Reshaping an antibody Fv against ribosomal protein mL53

The starting design is an antibody Fv, a pair of heavy-chain and light-chain variable domains, set against large ribosomal subunit protein mL53 from Dictyosteliales. All structures and binding effects described here are computed predictions, not measurements.

Target sequence: MSVNILATLQSLTFRFCTLGTNTKSLRSVIPLATNKRVVDNAPQCQVKYEFLQDPKEEPIIIVKYSDGQEQSIKTKNLHLDGIVDIIQSTKQAIRVEEIKKMHSPETTLQEILQPVTKKKDTGAKANKK

Starting design: VH: DVQLKQSGPGLVQPSQSLSITCTVSGFSLSGYSVHWVRQSPGKGLEWLGVINPLDIKLYNAAFISRLTISKDNSKSQVFFKMNSLQANDTGIYYCGRGVLGFSIEYWGQGTSVTVSS VL: DIQMTQTTSSLSASLGDRVTISCRASQDIDDELNWYQQKPDGTVKLLIYYTSYLASGVPSRFSGSGSGTDYSLTISNLEQEDIATYFCQQIYMLPFTFGGGTKLEIK

Co-folded model of the target and the binder:
């Protein structure tokens, strides 16, 4: 079972109590995120673990996307397929917004008016592909 | 058993709206996404959109101006509404439950839609 | 949009044959490719996801392979129930486009 779940992410954090009884859905994502091929295809994505001491705390997956957006996904009432769809759907939404900015008159004006301050030709042009 | 049952009108006049209800059983809409796909004689299969457990919606850009997908988790229903139908919108419209990575494992029976002029 | 091309629109083969159906993407889709079977009655079934993984309940005579832009579905030991149209779909980038389909007939 495989999917490129780490592709384009800055980080993926699993926050849960190892003794919690509500962690099954979160734990089902871990093999996808530690698969050698998936990890090798996303070497810049950090996979992190935050172990909680209180078993009553909700298990959360924290995703940091390519544009810096951060999402906290409460996994208690989700299934693996739903969690994956949320993450992959958010990647697609970010891609759509990046494409719109590249073709927007306001984006074009911003490119002309912004100083070359180290920032950012890389993001806009890379996303065109 | 996972099932998706579709309802809605089969004959639509030009410029009118199409509404299809997909009623699901055997799973919760709070845990799974539902996709919409159509099949037409001229264009084959076309992916139209998806609604996920957090109500995030993605649409095919060609349809986004006239397509709305929504759901009611308590009724186990997903709603498809497409406005301004034309003859080339004739085809079979399917809902389906998403499985890992945007794959559609369980499909509804399809709703045959004819746009007559 | 990524175009998915199935150059063979119709294919005829005998029972027991090995059949290969091809699908080409207009750009690299990083193995994010599905195969679907549509029976003559319109029923659609997922066969293969992520290039090579069999969906639940799919017979082992079906297999998928490929990478980059070139993908294929192979049916070994063709059976009567395999009369259908086969579609590839990329799920790499919106919109998740399908190939035009390959109709398989048994002579």
């Amino acid at each position: 079972m495989s999917v490129n779940i780490l592709a384009t992410l800055q980080s993926l954090t699993f926050r849960f109590c190892t003794l919690g009884t509500n962690t099954k859905s979160l734990r089902s994502v871990i093999p996808l995120a530690t698969n050698k091929r998936v990890v090798d295809n996303a070497p810049q994505c950090q996979v992190k673990y935050e172990f909680l001491q209180d078993p009553k705390e909700e298990p959360i997956i924290i995703v940091k996307y390519s544009d810096g957006q951060e999402q906290s996904i409460k996994t208690k009432n989700l299934h693996l397929d739903g969690i994956v769809d949320i993450i992959q759907s958010t990647k697609q939404a970010i891609r759509v917004e990046e494409i719109k900015k590249m073709h927007s008159p306001e984006t074009t004006l911003q490119e002309i008016l912004q100083p070359v301050t180290k920032k950012k030709d890389t993001g806009a042009k890379a996303n065109k592909k | 058993d996972v099932q998706l049952k579709q309802s809605g009108p089969g004959l639509v006049q030009p410029s009118q709206s199409l509404s299809i209800t997909c009623t699901v059983s055997g799973f919760s809409l709070s845990g799974y996404s539902v996709h919409w796909v159509r099949q037409s004689p001229g264009k084959g299969l076309e992916w139209l959109g998806v609604i996920n457990p957090l109500d995030i919606k993605l649409y095919n850009a060609a349809f986004i101006s006239r397509l709305t997908i929504s759901k009611d988790n308590s009724k186990s229903q997903v709603f498809f509404k497409m406005n301004s139908l034309q003859a080339n919108d004739t085809g079979i419209y399917y809902c389906g439950r998403g499985v890992l990575g945007f794959s559609i494992e369980y499909w509804g029976q399809g709703t045959s839609v004819t746009v007559s002029s | 949009d990524i175009q998915m091309t199935q150059t063979t629109s119709s294919l005829s083969a005998s029972l027991g044959d090995r059949v290969t159906i091809s699908c080409r993407a207009s750009q690299d889709i990083d193995d994010e490719l599905n195969w679907y079977q549509q029976k003559p009655d319109g029923t659609v079934k997922l066969l293969i996801y992520y290039t090579s993984y069999l969906a639940s309940g799919v017979p082992s005579r079906f297999s998928g392979s490929g990478s980059g832009t070139d993908y294929s579905l192979t049916i070994s030991n063709l059976e009567q129930e395999d009369i259908a149209t086969y579609f590839c779909q990329q799920i790499y980038m919106l919109p998740f486009t399908f190939g035009g389909g390959t109709k398989l007939e048994i002579k």

Residues are numbered sequentially along each chain, not by an antibody scheme. The heavy-chain loops lie along a target helix running from about L80 to V96. Heavy-chain L100 rests against target M1, L80 and V84, heavy-chain S33 hydrogen-bonds to target D85, and heavy-chain F102 and L58 meet target S89 and Q92. The light chain reaches the same helix around Q92, while its first two loops hold the target's N-terminal residues and nearby R37.

The heavy-chain G101P/F102Y mutant is predicted to bind far worse than the starting design. In CDR-H3, G101 only grazes target V3 and V84, while F102 lies against Q88, S89 and Q92. The mutant has no reliable pose, so its contacts cannot be read. Proline restricts the backbone and tyrosine adds a hydroxyl, and either could be responsible.

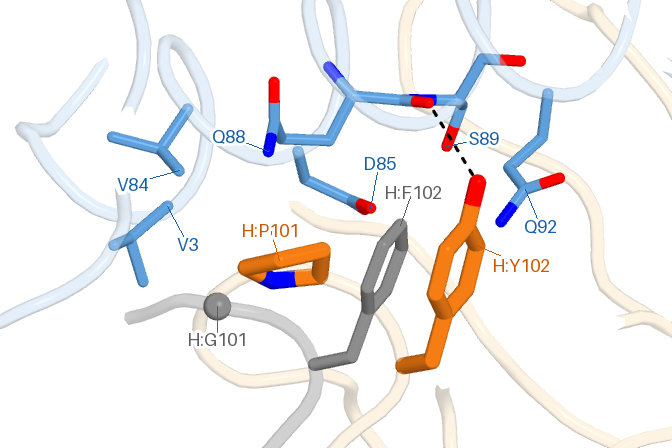
Heavy-chain G101P/F102Y near target V84, Q88, S89 and Q92, with old side chains gray, new ones orange and target residues blue. Dashes in these pictures mark polar contacts in a single prediction; the text follows the consensus of the predictions, so the two can differ.

It seems that heavy-chain F102V, placed alone in the starting design, is also very unfavorable to predicted binding. Again no dependable pose emerges. Valine is hydrophobic but short, and probably cannot cover the stretch from target Q88 to Q92 as the phenyl ring does.

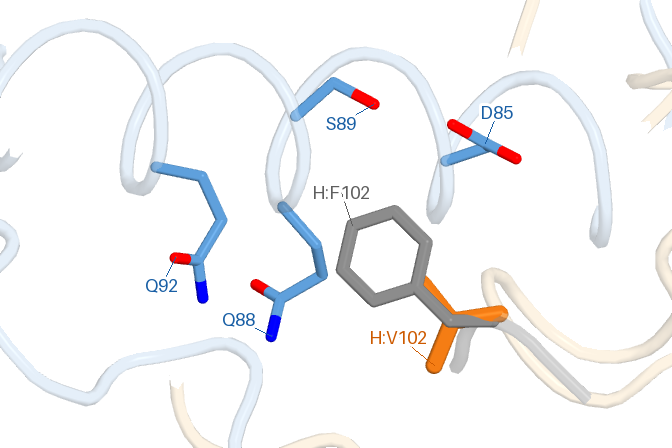
Heavy-chain F102V, laid onto the earlier design's pose, beside target D85, Q88, S89 and Q92.

The expected effect on affinity of heavy-chain G31Q with light-chain S52D is beneficial. G31 in CDR-H1 hardly meets the target, whereas glutamine reaches along L78 and H79 and hydrogen-bonds to the backbone of N77 and H79. Its own backbone bonds to that of target G82. In CDR-L2, S52 has no lasting contact, while aspartate forms a salt bridge with target R37. The pose shifts, and heavy-chain Y32 and S33 lose their packing on target H79 and D85, respectively. Both swaps give an underused position a polar partner, though their shares cannot be separated. This mutant becomes the current lead.

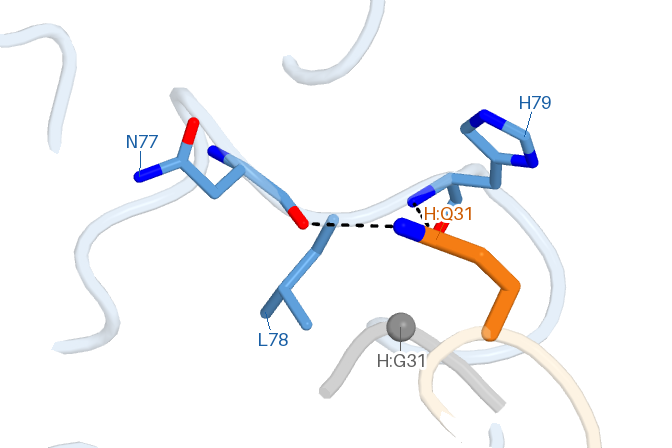
Heavy-chain G31Q beside target N77, L78 and H79.

Heavy-chain S30I is likely a wash for binding. Serine and isoleucine alike only brush target L78, so the added hydrophobic bulk appears to find nothing to fill. The swap is not kept.

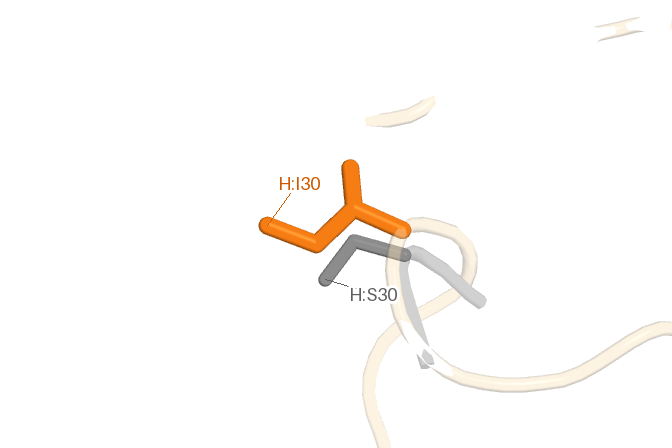
Heavy-chain S30I, with no target residue close enough to be drawn.

As for light-chain E32Q, the binder is predicted to end up binding worse. E32 in CDR-L1 lies against target N4 and hydrogen-bonds to it, but glutamine holds no stable contact. The pose moves, and despite some new packing elsewhere, heavy-chain Q31 loses part of its hold on target L78 and H79. The two side chains are nearly the same size, suggesting that the carboxylate is the better partner for the asparagine amide. E32 stays.

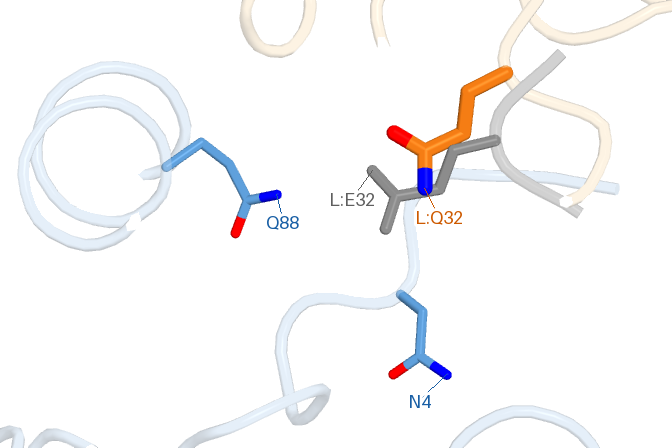
Light-chain E32Q near target N4 and Q88.

Against the current lead, heavy-chain I56L likely wins on binding. Isoleucine at this CDR-H2 position only skims target S89, while leucine settles against S89 and A93. With a shift in pose, heavy-chain S33 and P53 gain packing on target D85, and heavy-chain N52 on S89. Leucine branches farther from the backbone, which plausibly fits these small helix residues better. The swap joins the current lead.

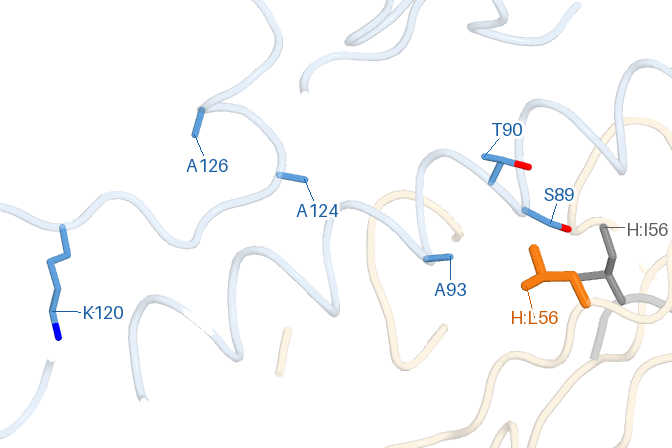
Heavy-chain I56L near target S89, T90 and A93.

The light-chain Y92L mutant is predicted to bind about as well as the current lead. This CDR-L3 residue hydrogen-bonds to target Q92 through its backbone, which leucine can do equally well. A backbone bond to target R95 appears, and heavy-chain S33 loses packing on D85. The ring seems dispensable, but the swap is not adopted.

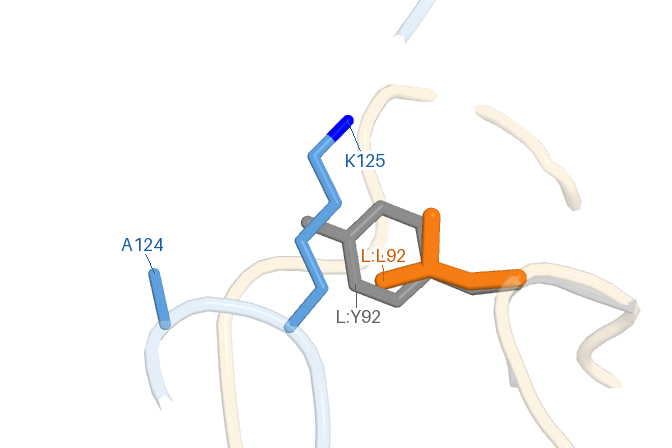
Light-chain Y92L near target A124 and K125.

It seems that light-chain D31Y is inconsequential for modelled binding. A salt bridge to target R37 gives way to tyrosine packing against that arginine, and light-chain Y50 loses its hydrogen bond to target N41. Aromatic rings often pair well with arginine, so the exchange may be roughly even. D31 remains.

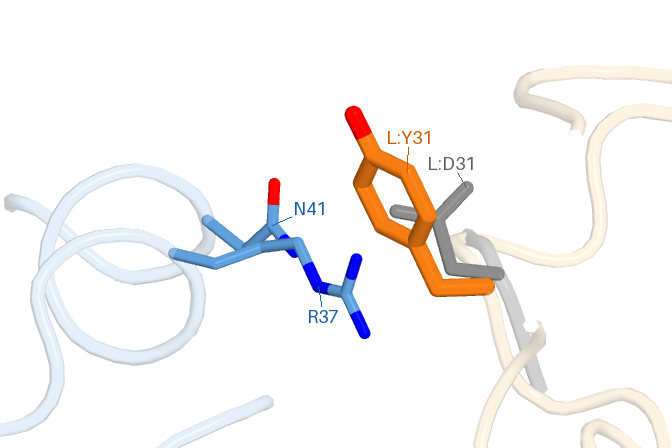
Light-chain D31Y beside target R37 and N41.

The predicted effect on affinity of light-chain Y50D/F96V is detrimental. Y50 in CDR-L2 spans target S2, N4 and R37, with hydrogen bonds to N4, N41 and, through backbone, R37. Aspartate offers only a hydrogen bond to S2. In CDR-L3, valine gives up the contact F96 makes with target Q92, and heavy-chain L58 also leaves Q92. Both swaps remove aromatic surface, so either may contribute, and neither is kept.

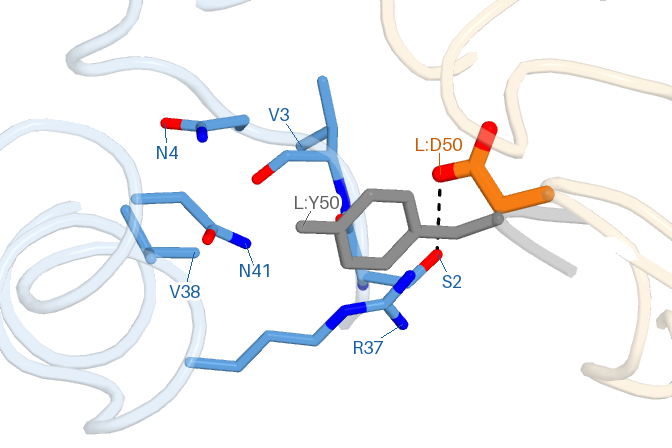
Light-chain Y50D among target S2, V3, N4, R37, V38 and N41.

Heavy-chain L58F is likely a major setback for binding. Leucine in CDR-H2 contacts target S89, Q92 and A93, and phenylalanine retains S89 and A93 but loses Q92. Nearby, heavy-chain S33 loses its backbone hydrogen bond to target D85, and heavy-chain N52 and P53 lose packing on the helix. The rigid ring probably disturbs a close fit shared by several residues. L58 stays.

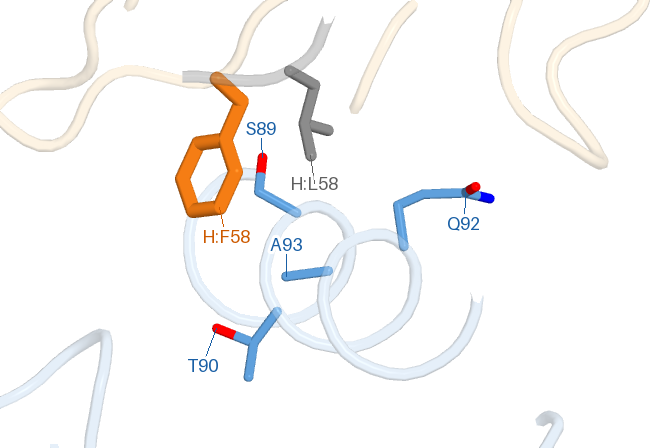
Heavy-chain L58F beside target S89, T90, Q92 and A93.

As for heavy-chain S30R with light-chain Y49H, the binder is expected to bind about as well as before. Arginine, like serine and isoleucine, scarcely reaches target L78. Histidine drops the contact of framework Y49 with target M1. Light-chain Y50 lets go of target N4, while light-chain D30 gains a hydrogen bond to it, perhaps compensating. The current lead is unchanged.

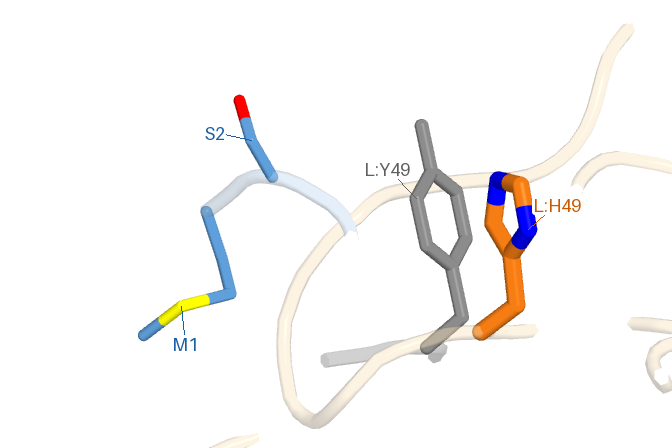
Light-chain Y49H near target M1 and S2.

Against the current lead, light-chain D30S likely ties on binding. Both residues hydrogen-bond to target N4 through their backbone, which may explain why losing the charge matters little here. D30 is retained.

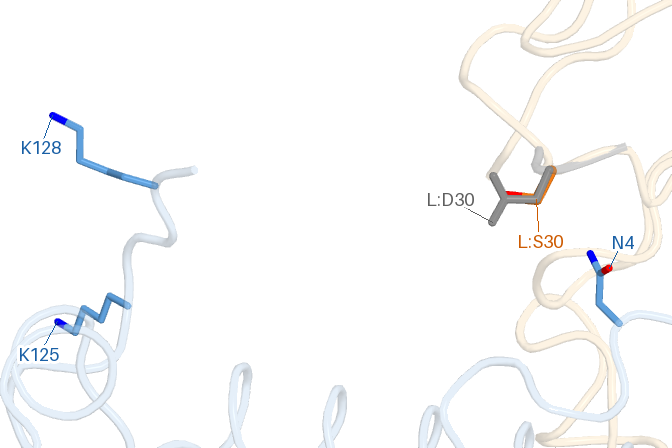
Light-chain D30S near target N4, K125 and K128.

The light-chain Y50W mutant is predicted to bind about as well as the current lead. Tryptophan gives up the tyrosine's hydrogen bonds but keeps its packing on target S2, N4 and R37 and extends to V3 and V38. Broader coverage seems to offset the lost polar contacts. The swap is not carried forward.

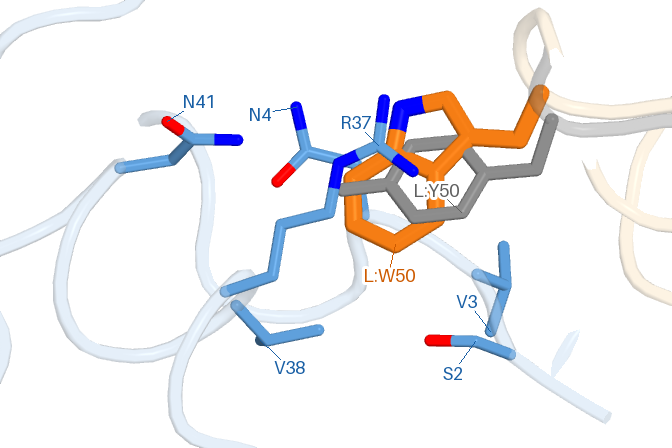
Light-chain Y50W among target S2, V3, N4, R37, V38 and N41.

It seems that heavy-chain V99K, placed in the current lead, is favorable to predicted binding. Valine in CDR-H3 makes only glancing contact with target D81 and D85, and lysine only with D81, so the contacts do not explain the gain. Longer-range attraction to these acidic residues is possible, but no salt bridge is seen. The swap joins the current lead.

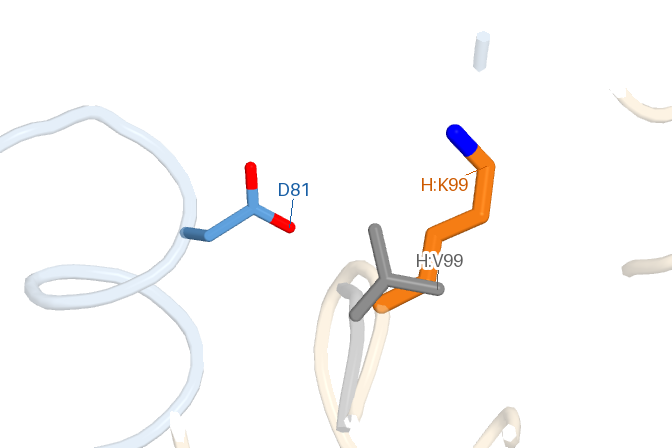
Heavy-chain V99K near target D81.

The expected effect on affinity of heavy-chain N52K/L56N is strongly detrimental. N52 rests on target S89, and lysine adds a hydrogen bond there and a salt bridge with D85. However, asparagine at 56 abandons target S89 and A93, heavy-chain S33 loses its hydrogen bonds to D85, and heavy-chain L58 leaves Q92. Lysine may displace an existing partner of D85, or the missing leucine may dominate. Neither swap is kept.

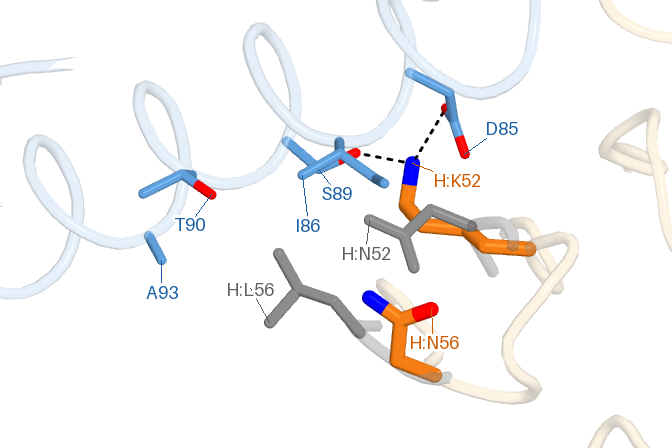
Heavy-chain N52K/L56N beside target D85, I86, S89, T90 and A93.

Heavy-chain G98R/F102N is likely a severe setback for binding. G98 hardly reaches target D81, while arginine forms a salt bridge with D85. Asparagine loses the ring's hold on target Q88, S89 and Q92, the pose shifts, and heavy-chain L58 again leaves Q92. Given the F102V result, losing phenylalanine is a plausible cause, although the arginine's own effect is unknown. Both swaps are dropped.

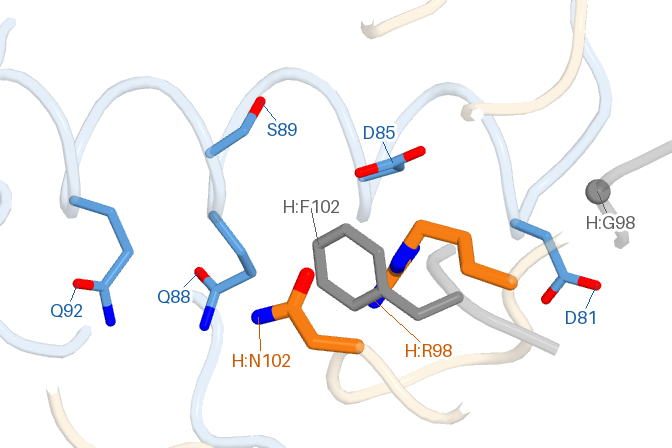
Heavy-chain G98R/F102N beside target D81, D85, Q88, S89 and Q92.

The best design overall carries heavy-chain G31Q/I56L/V99K and light-chain S52D. It has a confidently modelled interface and is predicted to bind far better than the starting design.

Final design: VH: DVQLKQSGPGLVQPSQSLSITCTVSGFSLSQYSVHWVRQSPGKGLEWLGVINPLDLKLYNAAFISRLTISKDNSKSQVFFKMNSLQANDTGIYYCGRGKLGFSIEYWGQGTSVTVSS VL: DIQMTQTTSSLSASLGDRVTISCRASQDIDDELNWYQQKPDGTVKLLIYYTDYLASGVPSRFSGSGSGTDYSLTISNLEQEDIATYFCQQIYMLPFTFGGGTKLEIK

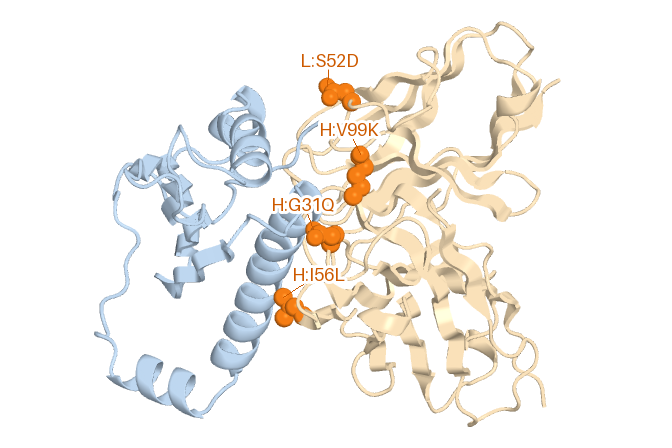
The final complex, with the target pale blue, the binder pale orange and side chains that differ from the start as orange spheres.

The predictions favor a close, largely hydrophobic fit along the target helix from Q88 to A93, with phenylalanine at heavy-chain 102 and leucines at heavy-chain 56 and 58. Earlier on that helix, heavy-chain L100 supplies packing and S33 hydrogen-bonds to target D85. Lysine is favored at heavy-chain 99, near target D81. Glutamine at heavy-chain 31 and aspartate at light-chain 52 are favored as a pair, engaging the target's N77 to H79 loop and R37. Around target N4, the predictions prefer glutamate at light-chain 32 and a large aromatic at light-chain 50. Heavy-chain 30 and light-chain 30, 31 and 92 tolerate the swaps tried, without predicted gain.

The changes to avoid are replacing heavy-chain F102, putting phenylalanine at heavy-chain 58, neutralizing light-chain E32 and shrinking light-chain Y50 and F96 together. A new salt bridge to target D85 is not enough to rescue predicted binding when the packing along the helix is lost.